# A nanobody against the charged helix and loop of an HMA domain

A surface that mixes charged side chains with a hydrophobic loop poses two chemical problems at once. A binder must cover the nonpolar atoms while finding partners for the charges and backbone groups that it strips of water. The target here, an HMA domain-containing protein from the Terrabacteria group, presented such a surface to a nanobody.

Target sequence: MRKITVKIEGMICPMCESHICDAIRKSFLVRKVTASRKAGEAVILADEPVSHEALKRAVDSTGYRVLQVREEPWQKRSLFHRS

Starting nanobody: QVQLVESGGGLVQAGGSLRLSCAASGFTDPIYHLAWYRQAPGKEREWVAAIITAIDEPKYADSVKGRFTISRDNAKNTVYLQMNSLKPEDTAVYYCYVNDYNEYWGQGTQVTVSA

Folding the sequences together gives this model.
Amino acid sequence: MRKITVKIEGMICPMCESHICDAIRKSFLVRKVTASRKAGEAVILADEPVSHEALKRAVDSTGYRVLQVREEPWQKRSLFHRS
Amino acid sequence: QVQLVESGGGLVQAGGSLRLSCAASGFTDPIYHLAWYRQAPGKEREWVAAIITAIDEPKYADSVKGRFTISRDNAKNTVYLQMNSLKPEDTAVYYCYVNDYNEYWGQGTQVTVSA
Repeated sequence: MRKITVKIEGMICPMCESHICDAIRKSFLVRKVTASRKAGEAVILADEPVSHEALKRAVDSTGYRVLQVREEPWQKRSLFHRS
Repeated sequence: QVQLVESGGGLVQAGGSLRLSCAASGFTDPIYHLAWYRQAPGKEREWVAAIITAIDEPKYADSVKGRFTISRDNAKNTVYLQMNSLKPEDTAVYYCYVNDYNEYWGQGTQVTVSA
């Protein structure tokens, strides 16, 4: 499983978060997507690699600007480790 | 109440075919993704095939590309997996997966491919 972090400029309101998540779900196979205007980013969990270029295009098309895309391996198993 | 009911699993010889079905009901939100996953003994659950519903685009893992076909019946909210040219390596519990904002999993159906 991959964790993809997209740094995004221009998320000002709560609707911005929902629009970005919806656009990502409609274009890519993802397990989870969340967006935070406070952090200025969207976080994606996916089983298969997602093209960073295609992801940037999809998010830019919603009217927001992608500043950076980072990707790293992710493991779900440790959720209960920290009680 | 959301329900996913898989069927169509069984025992088949290598080179044979099976067709899996998953009937989905109780969803009130738009469905984004329909997929099949599988889990072999001692391995992690892995993605097999999916449909992104907004663009009606099927996608496949490399290990099944050309042998498996995912499809759906929009009127019945049913997703299918046609599995051809089966190999012993395809032996696993196959899970239906639906994403509508939340993730939902079926109970699984066993597929066993004998050499």

Every verdict on binding, like every structure, came from calculation rather than measurement. Residues are numbered sequentially along each chain, not by an antibody scheme.

The target site ran from a helix (D22, R25, K26, S27) through a loop (F28, L29, V30) into a strand (R31), with D47 and E48 in another loop. In the nanobody's CDR1, Y32 lay against the helix and H33 hydrogen-bonded to the target backbone. CDR2 covered target residues K26 to L29, CDR3 reached both arginines, and framework residues Y37 and W47 met the acidic loop. Each mutant was made from, and compared with, the best design so far, called the incumbent.

## The backbone contacts and the edge of CDR2

H33Y with L34E gave a large predicted loss. Binder H33 had hydrogen-bonded to the backbone of target R25, F28 and V30 while resting against L29 and V30, whereas binder L34 had no regular partner on the target. The mutant could not be placed reliably. Tyrosine may have been too long for the histidine's niche, or glutamate may have disturbed a position that normally faces the nanobody core.

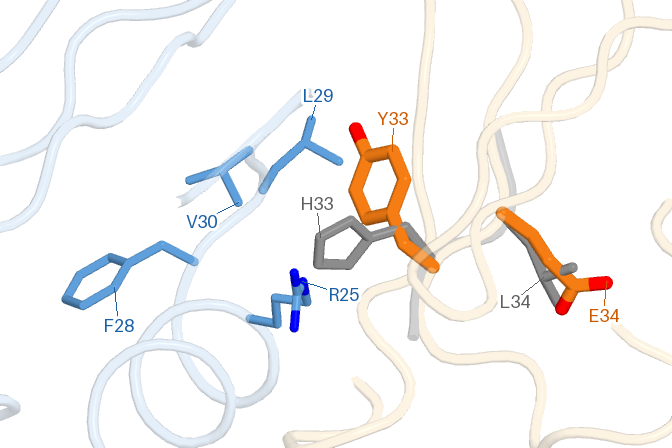
H33Y and L34E are overlaid on the earlier pose beside target R25, F28, L29 and V30, with old side chains gray, new ones orange and target residues blue. In every panel, a dashed line is a polar contact in that particular model; the text follows the consensus of the predictions, so the two can differ.

D56G with P58T left predicted binding about the same, and the starting design remained the incumbent. Neither CDR2 position engaged the target consistently before or after, which may explain why such different side chains were tolerated.

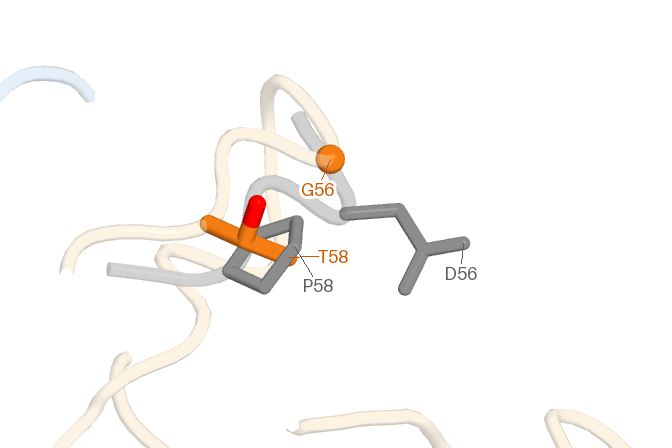
D56G and P58T are shown, with no target residue near enough to be drawn.

T53V with P58T was predicted to improve binding, and both edits were carried forward. Again neither position made a lasting contact, but nearby binder I55 now settled against target S27. Exchanging threonine's hydroxyl for a methyl group and removing proline's constraint may have adjusted the shape of CDR2. Neither edit was tried alone, so their contributions could not be separated.

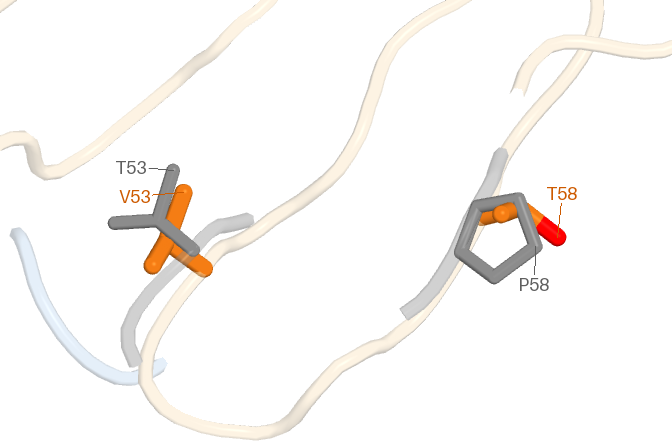
T53V and P58T are shown, with no target residue within drawing range.

## The helix face and the flanking arginines

The calculation strongly disfavored Y32A with E103V. Binder Y32 had hydrogen-bonded to target D22 and lain across D22, R25 and K26, while binder E103 had formed a salt bridge with target R31. Small nonpolar side chains could supply neither polar interaction, and no dependable binding arrangement emerged, plausibly because both ends of the site lost an anchor together.

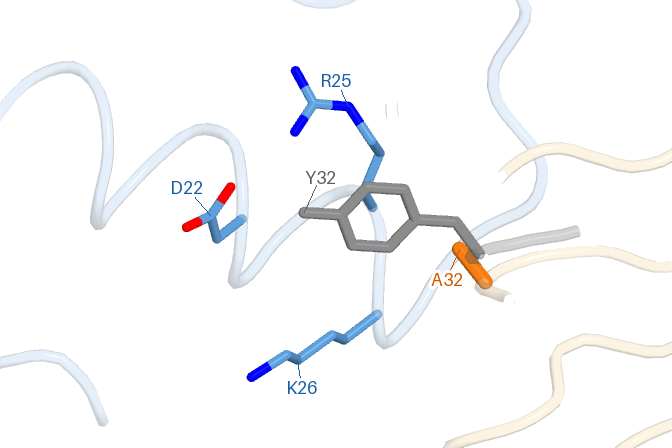
Y32A is shown beside target D22, R25 and K26.

Y32K with I52L was predicted to impair binding severely. The incumbent's I52 had covered target S27, F28 and L29, next to the helix patch held by the tyrosine, but the mutant's placement was too uncertain to assign contacts. Leucine preserved hydrophobic character, whereas lysine removed a ring and would have brought positive charge near target R25 and K26. That made lysine the likelier cause on chemical grounds.

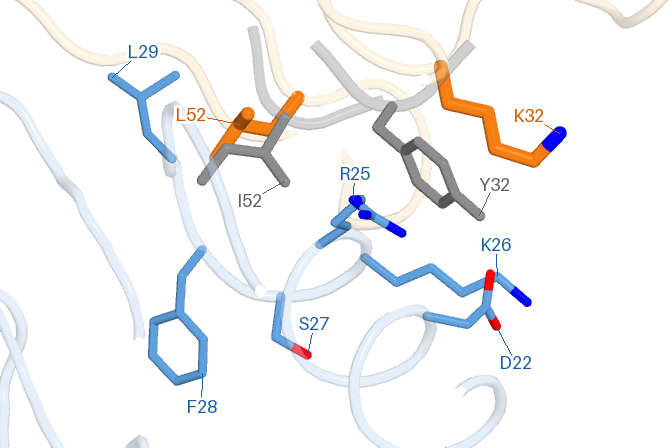
I52L and Y32K are overlaid on the earlier pose, with target D22 and R25 through L29.

A large predicted loss followed I55F with Y101F. Binder F55 kept the contact with target S27 and added K26, while binder F101 leaned on target R25 as the tyrosine had. These contacts did not explain the loss, though they showed that touching more of the target need not improve a design.

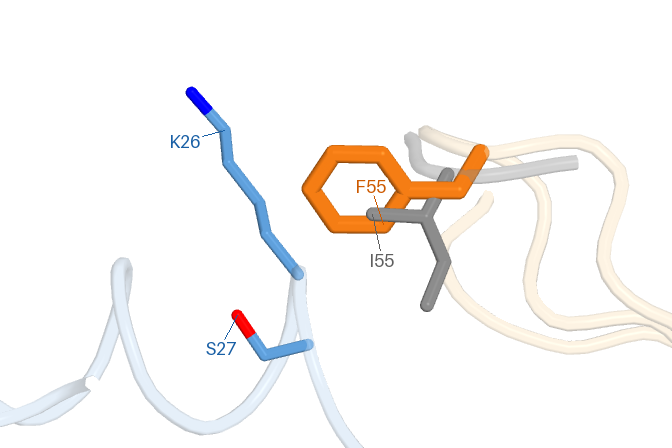
I55F is shown next to target K26 and S27.

Y101K with E103Q was heavily disfavored by the calculation. Binder Q103 found a hydrogen bond to the backbone of target R31, but the salt bridge to that arginine was gone. Binder K101 still lay against target R25, now pairing like charges. Both edits made CDR3 more positive opposite two arginines, a reasonable explanation for the result.

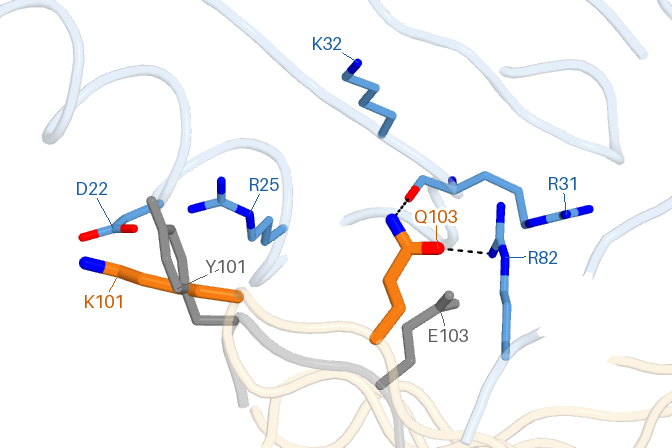
E103Q and Y101K are shown with target residues including D22, R25 and R31.

For Y32W with Y97F, the outcome was a predicted loss. Binder W32 covered the same helix residues as tyrosine but lacked the hydrogen bond to target D22, and binder F97 remained against target R31. Elsewhere, binder H33 lost both its hydrogen bond and its packing with target V30, and binder I55 left target S27. The larger indole may have displaced its neighbors, although the missing hydroxyl at position 97 could also have mattered.

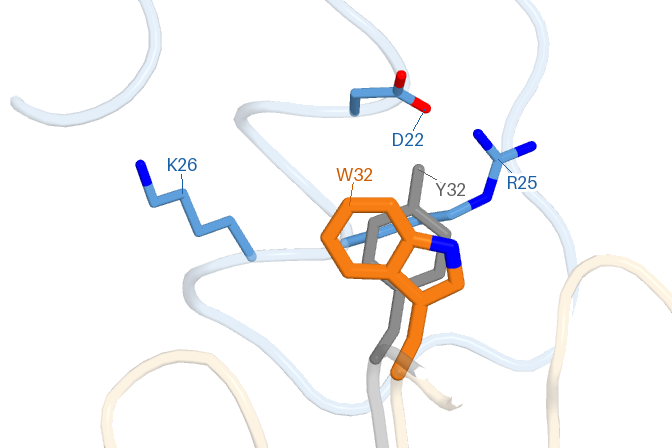
Y32W is shown against target D22, R25 and K26.

I52L with Y101S produced a predicted gain, and this mutant became the incumbent. Binder L52 stayed on target F28 and L29, but both it and binder I55 drew away from target S27. Binder S101 still reached target R25, so that contact did not require a ring. The contacts offered no clear reason for the gain; perhaps a small polar residue accommodated the arginine more easily. Leucine's acceptance here also strengthened the suspicion that Y32K had caused the earlier loss.

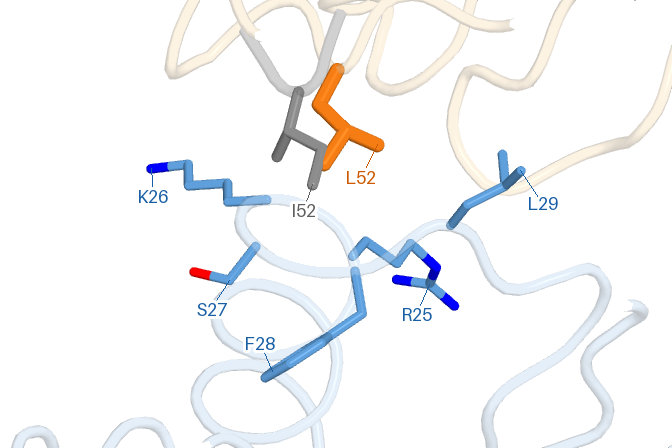
I52L is shown alongside target R25 through L29.

Y32H with S101N was predicted to impair binding. Binder H32 touched only target R25, giving up K26 and the hydrogen bond to D22. In return, binder N101 hydrogen-bonded to target R25, and binder L52 and I55 picked up target S27 and K26, respectively. These additions apparently did not make up for tyrosine's reach across the helix.

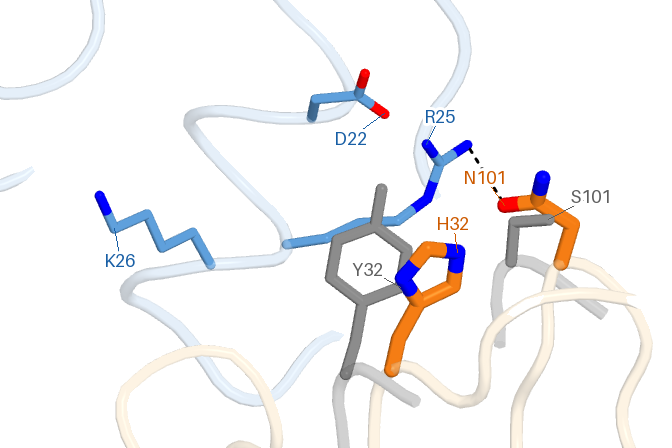
Y32H and S101N are shown with target D22, R25 and K26.

## The hydrophobic loop and its borders

The calculation disfavored H33V with S101D. Binder D101 formed a salt bridge with target R25, but binder V33 retained only a contact with target L29 and none of histidine's backbone hydrogen bonds. Valine has no polar side-chain atoms to offer, and leaving those backbone groups unpaired probably cost more than the new charge pair returned.

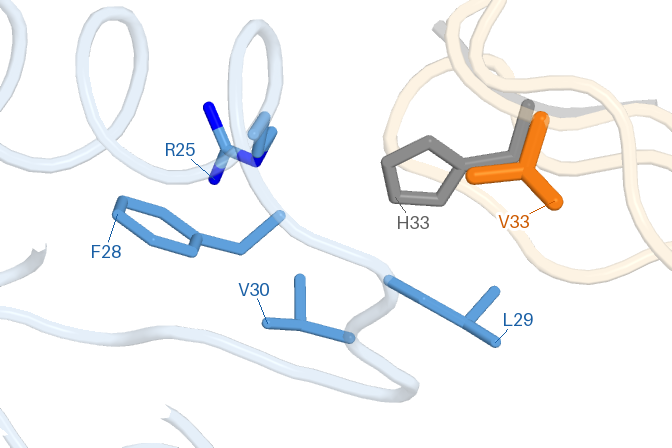
H33V is shown among target R25, F28, L29 and V30.

H33F with E103W brought a large predicted loss. The incumbent's hydrogen bonds to the target backbone and its salt bridge to target R31 relied on chemistry that these aromatic replacements could not reproduce. Added bulk may have compounded the problem, but the modelled complex was too uncertain to show it.

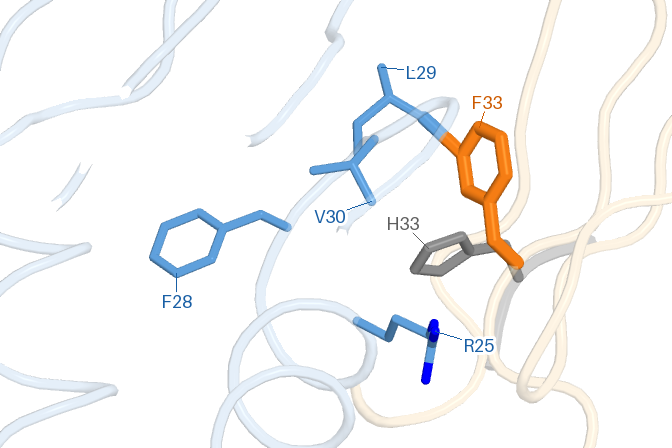
H33F is shown beside target R25, F28, L29 and V30.

Y32S with E103Y was predicted to impair binding sharply, and the mutant had no trustworthy position on the target. Serine kept a hydroxyl but was probably too short to reach target D22 or cover the helix. Tyrosine can stack on arginine, yet it could not supply the negative charge that had paired with target R31.

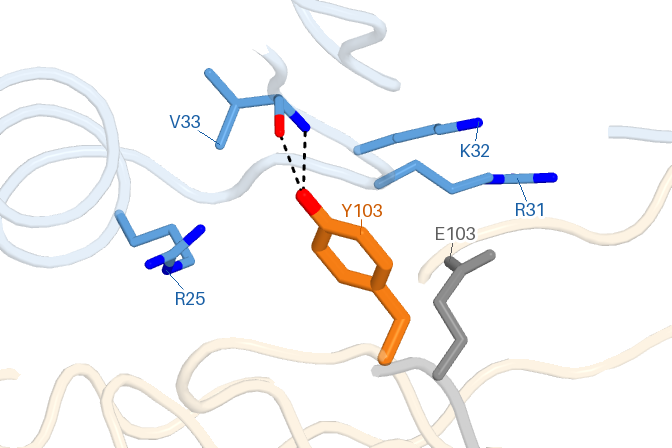
E103Y is shown with target R25, R31, K32 and V33.

L52F with Y97H was strongly disfavored by the calculation. Binder L52 had rested on target F28 and L29, and binder Y97 on target R31; their replacements could not be located with confidence. A rigid phenyl ring may have fitted the loop less well than a branched aliphatic chain, or histidine may have made a poorer platform for the arginine.

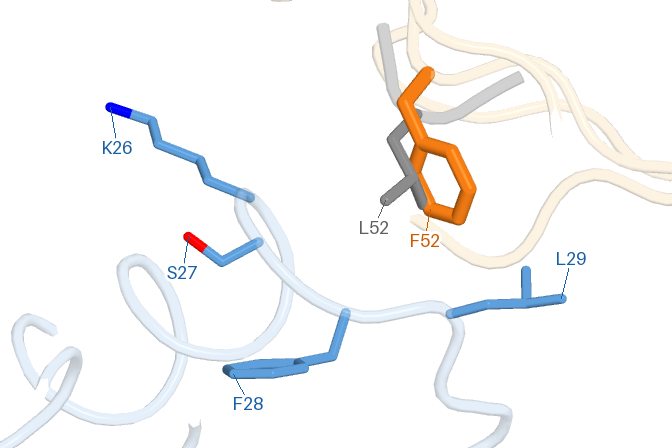
L52F is overlaid on the earlier pose, beside target K26, S27, F28 and L29.

I55K with Y97N led to a predicted loss. Binder I55 had only grazed target K26 and S27, and the lysine made a steadier contact with S27. Binder N97, however, no longer held target R31, and binder S101 slipped away from target R25. A looser fit of CDR3 against both arginines was a plausible cause, though the added positive charge may have contributed.

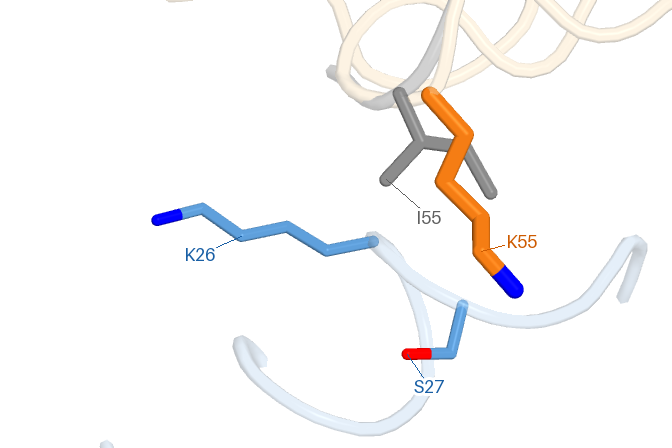
I55K is shown near target K26 and S27.

L52I with A54Y was favored by the calculation, and the mutant replaced the incumbent. The restored binder I52 contacted target S27 as well as F28 and L29, and binder I55 also returned to target S27. Binder Y54 lay against target K26, as alanine had. A tyrosine ring offers more surface to lysine's methylene chain and can interact with its charge, which may have helped, although the two edits were not separated.

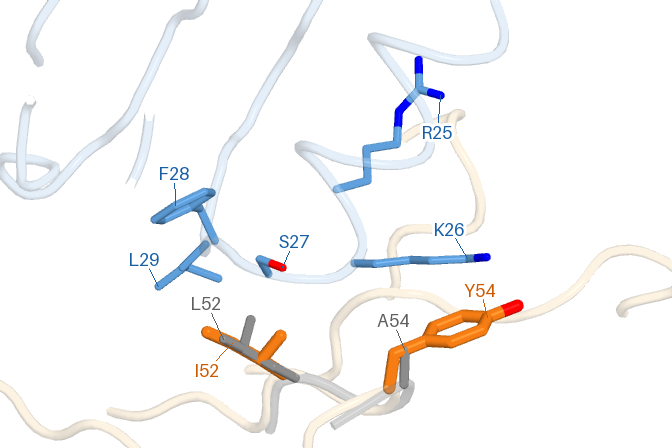
L52I and A54Y are shown along target R25 through L29.

A50P with E103M resulted in a large predicted loss. Binder A50 had sat against target L29, and binder E103 had paired with target R31, but the mutant yielded no reliable complex. Proline may have distorted the strand leading into CDR2, while methionine offered roughly glutamate's length without its charge.

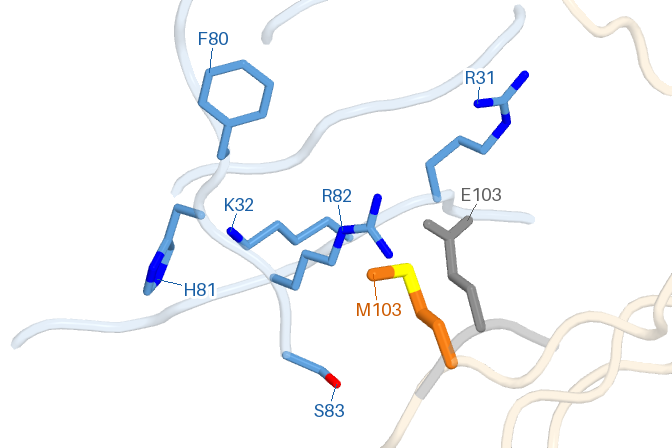
E103M is shown with target R31, K32 and F80 through S83.

## The interface as a whole

The best design carried T53V, A54Y, P58T and Y101S, with position 52 back at isoleucine. It showed a large predicted gain over the starting nanobody, and its interface was modelled with confidence.

Final nanobody: QVQLVESGGGLVQAGGSLRLSCAASGFTDPIYHLAWYRQAPGKEREWVAAIIVYIDETKYADSVKGRFTISRDNAKNTVYLQMNSLKPEDTAVYYCYVNDSNEYWGQGTQVTVSA

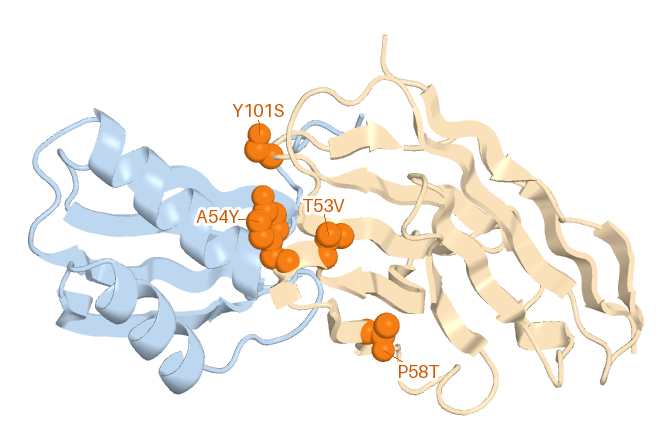
The whole final complex is shown with the target pale blue, the binder pale orange and the side chains that differ from the start as orange spheres.

The predictions favored a binder that kept three polar anchors: Y32 spanning the helix and bonding to target D22, H33 pairing with the target backbone, and E103 balancing target R31. Every mutant that replaced one of these was disfavored, although each also carried a second edit. Aromatic residues surrounded the anchors, with binder Y97 and W105 against target R31 and binder Y37 and W47 at the acidic loop. Of these, only Y97 was varied, always with a predicted loss.

Over the target's hydrophobic loop, the favored designs kept alanine at binder position 50 and isoleucine or leucine at 52. Predicted gains came with paired edits around the anchors, which left valine at 53, threonine at 58, tyrosine at 54 beside target K26, and serine at 101 beside target R25. The calculations argued against combinations that put lysine near the target's basic residues, phenylalanine at 52 or 55, or proline at 50, and against trading an anchor's hydrogen bond or salt bridge for a new contact elsewhere.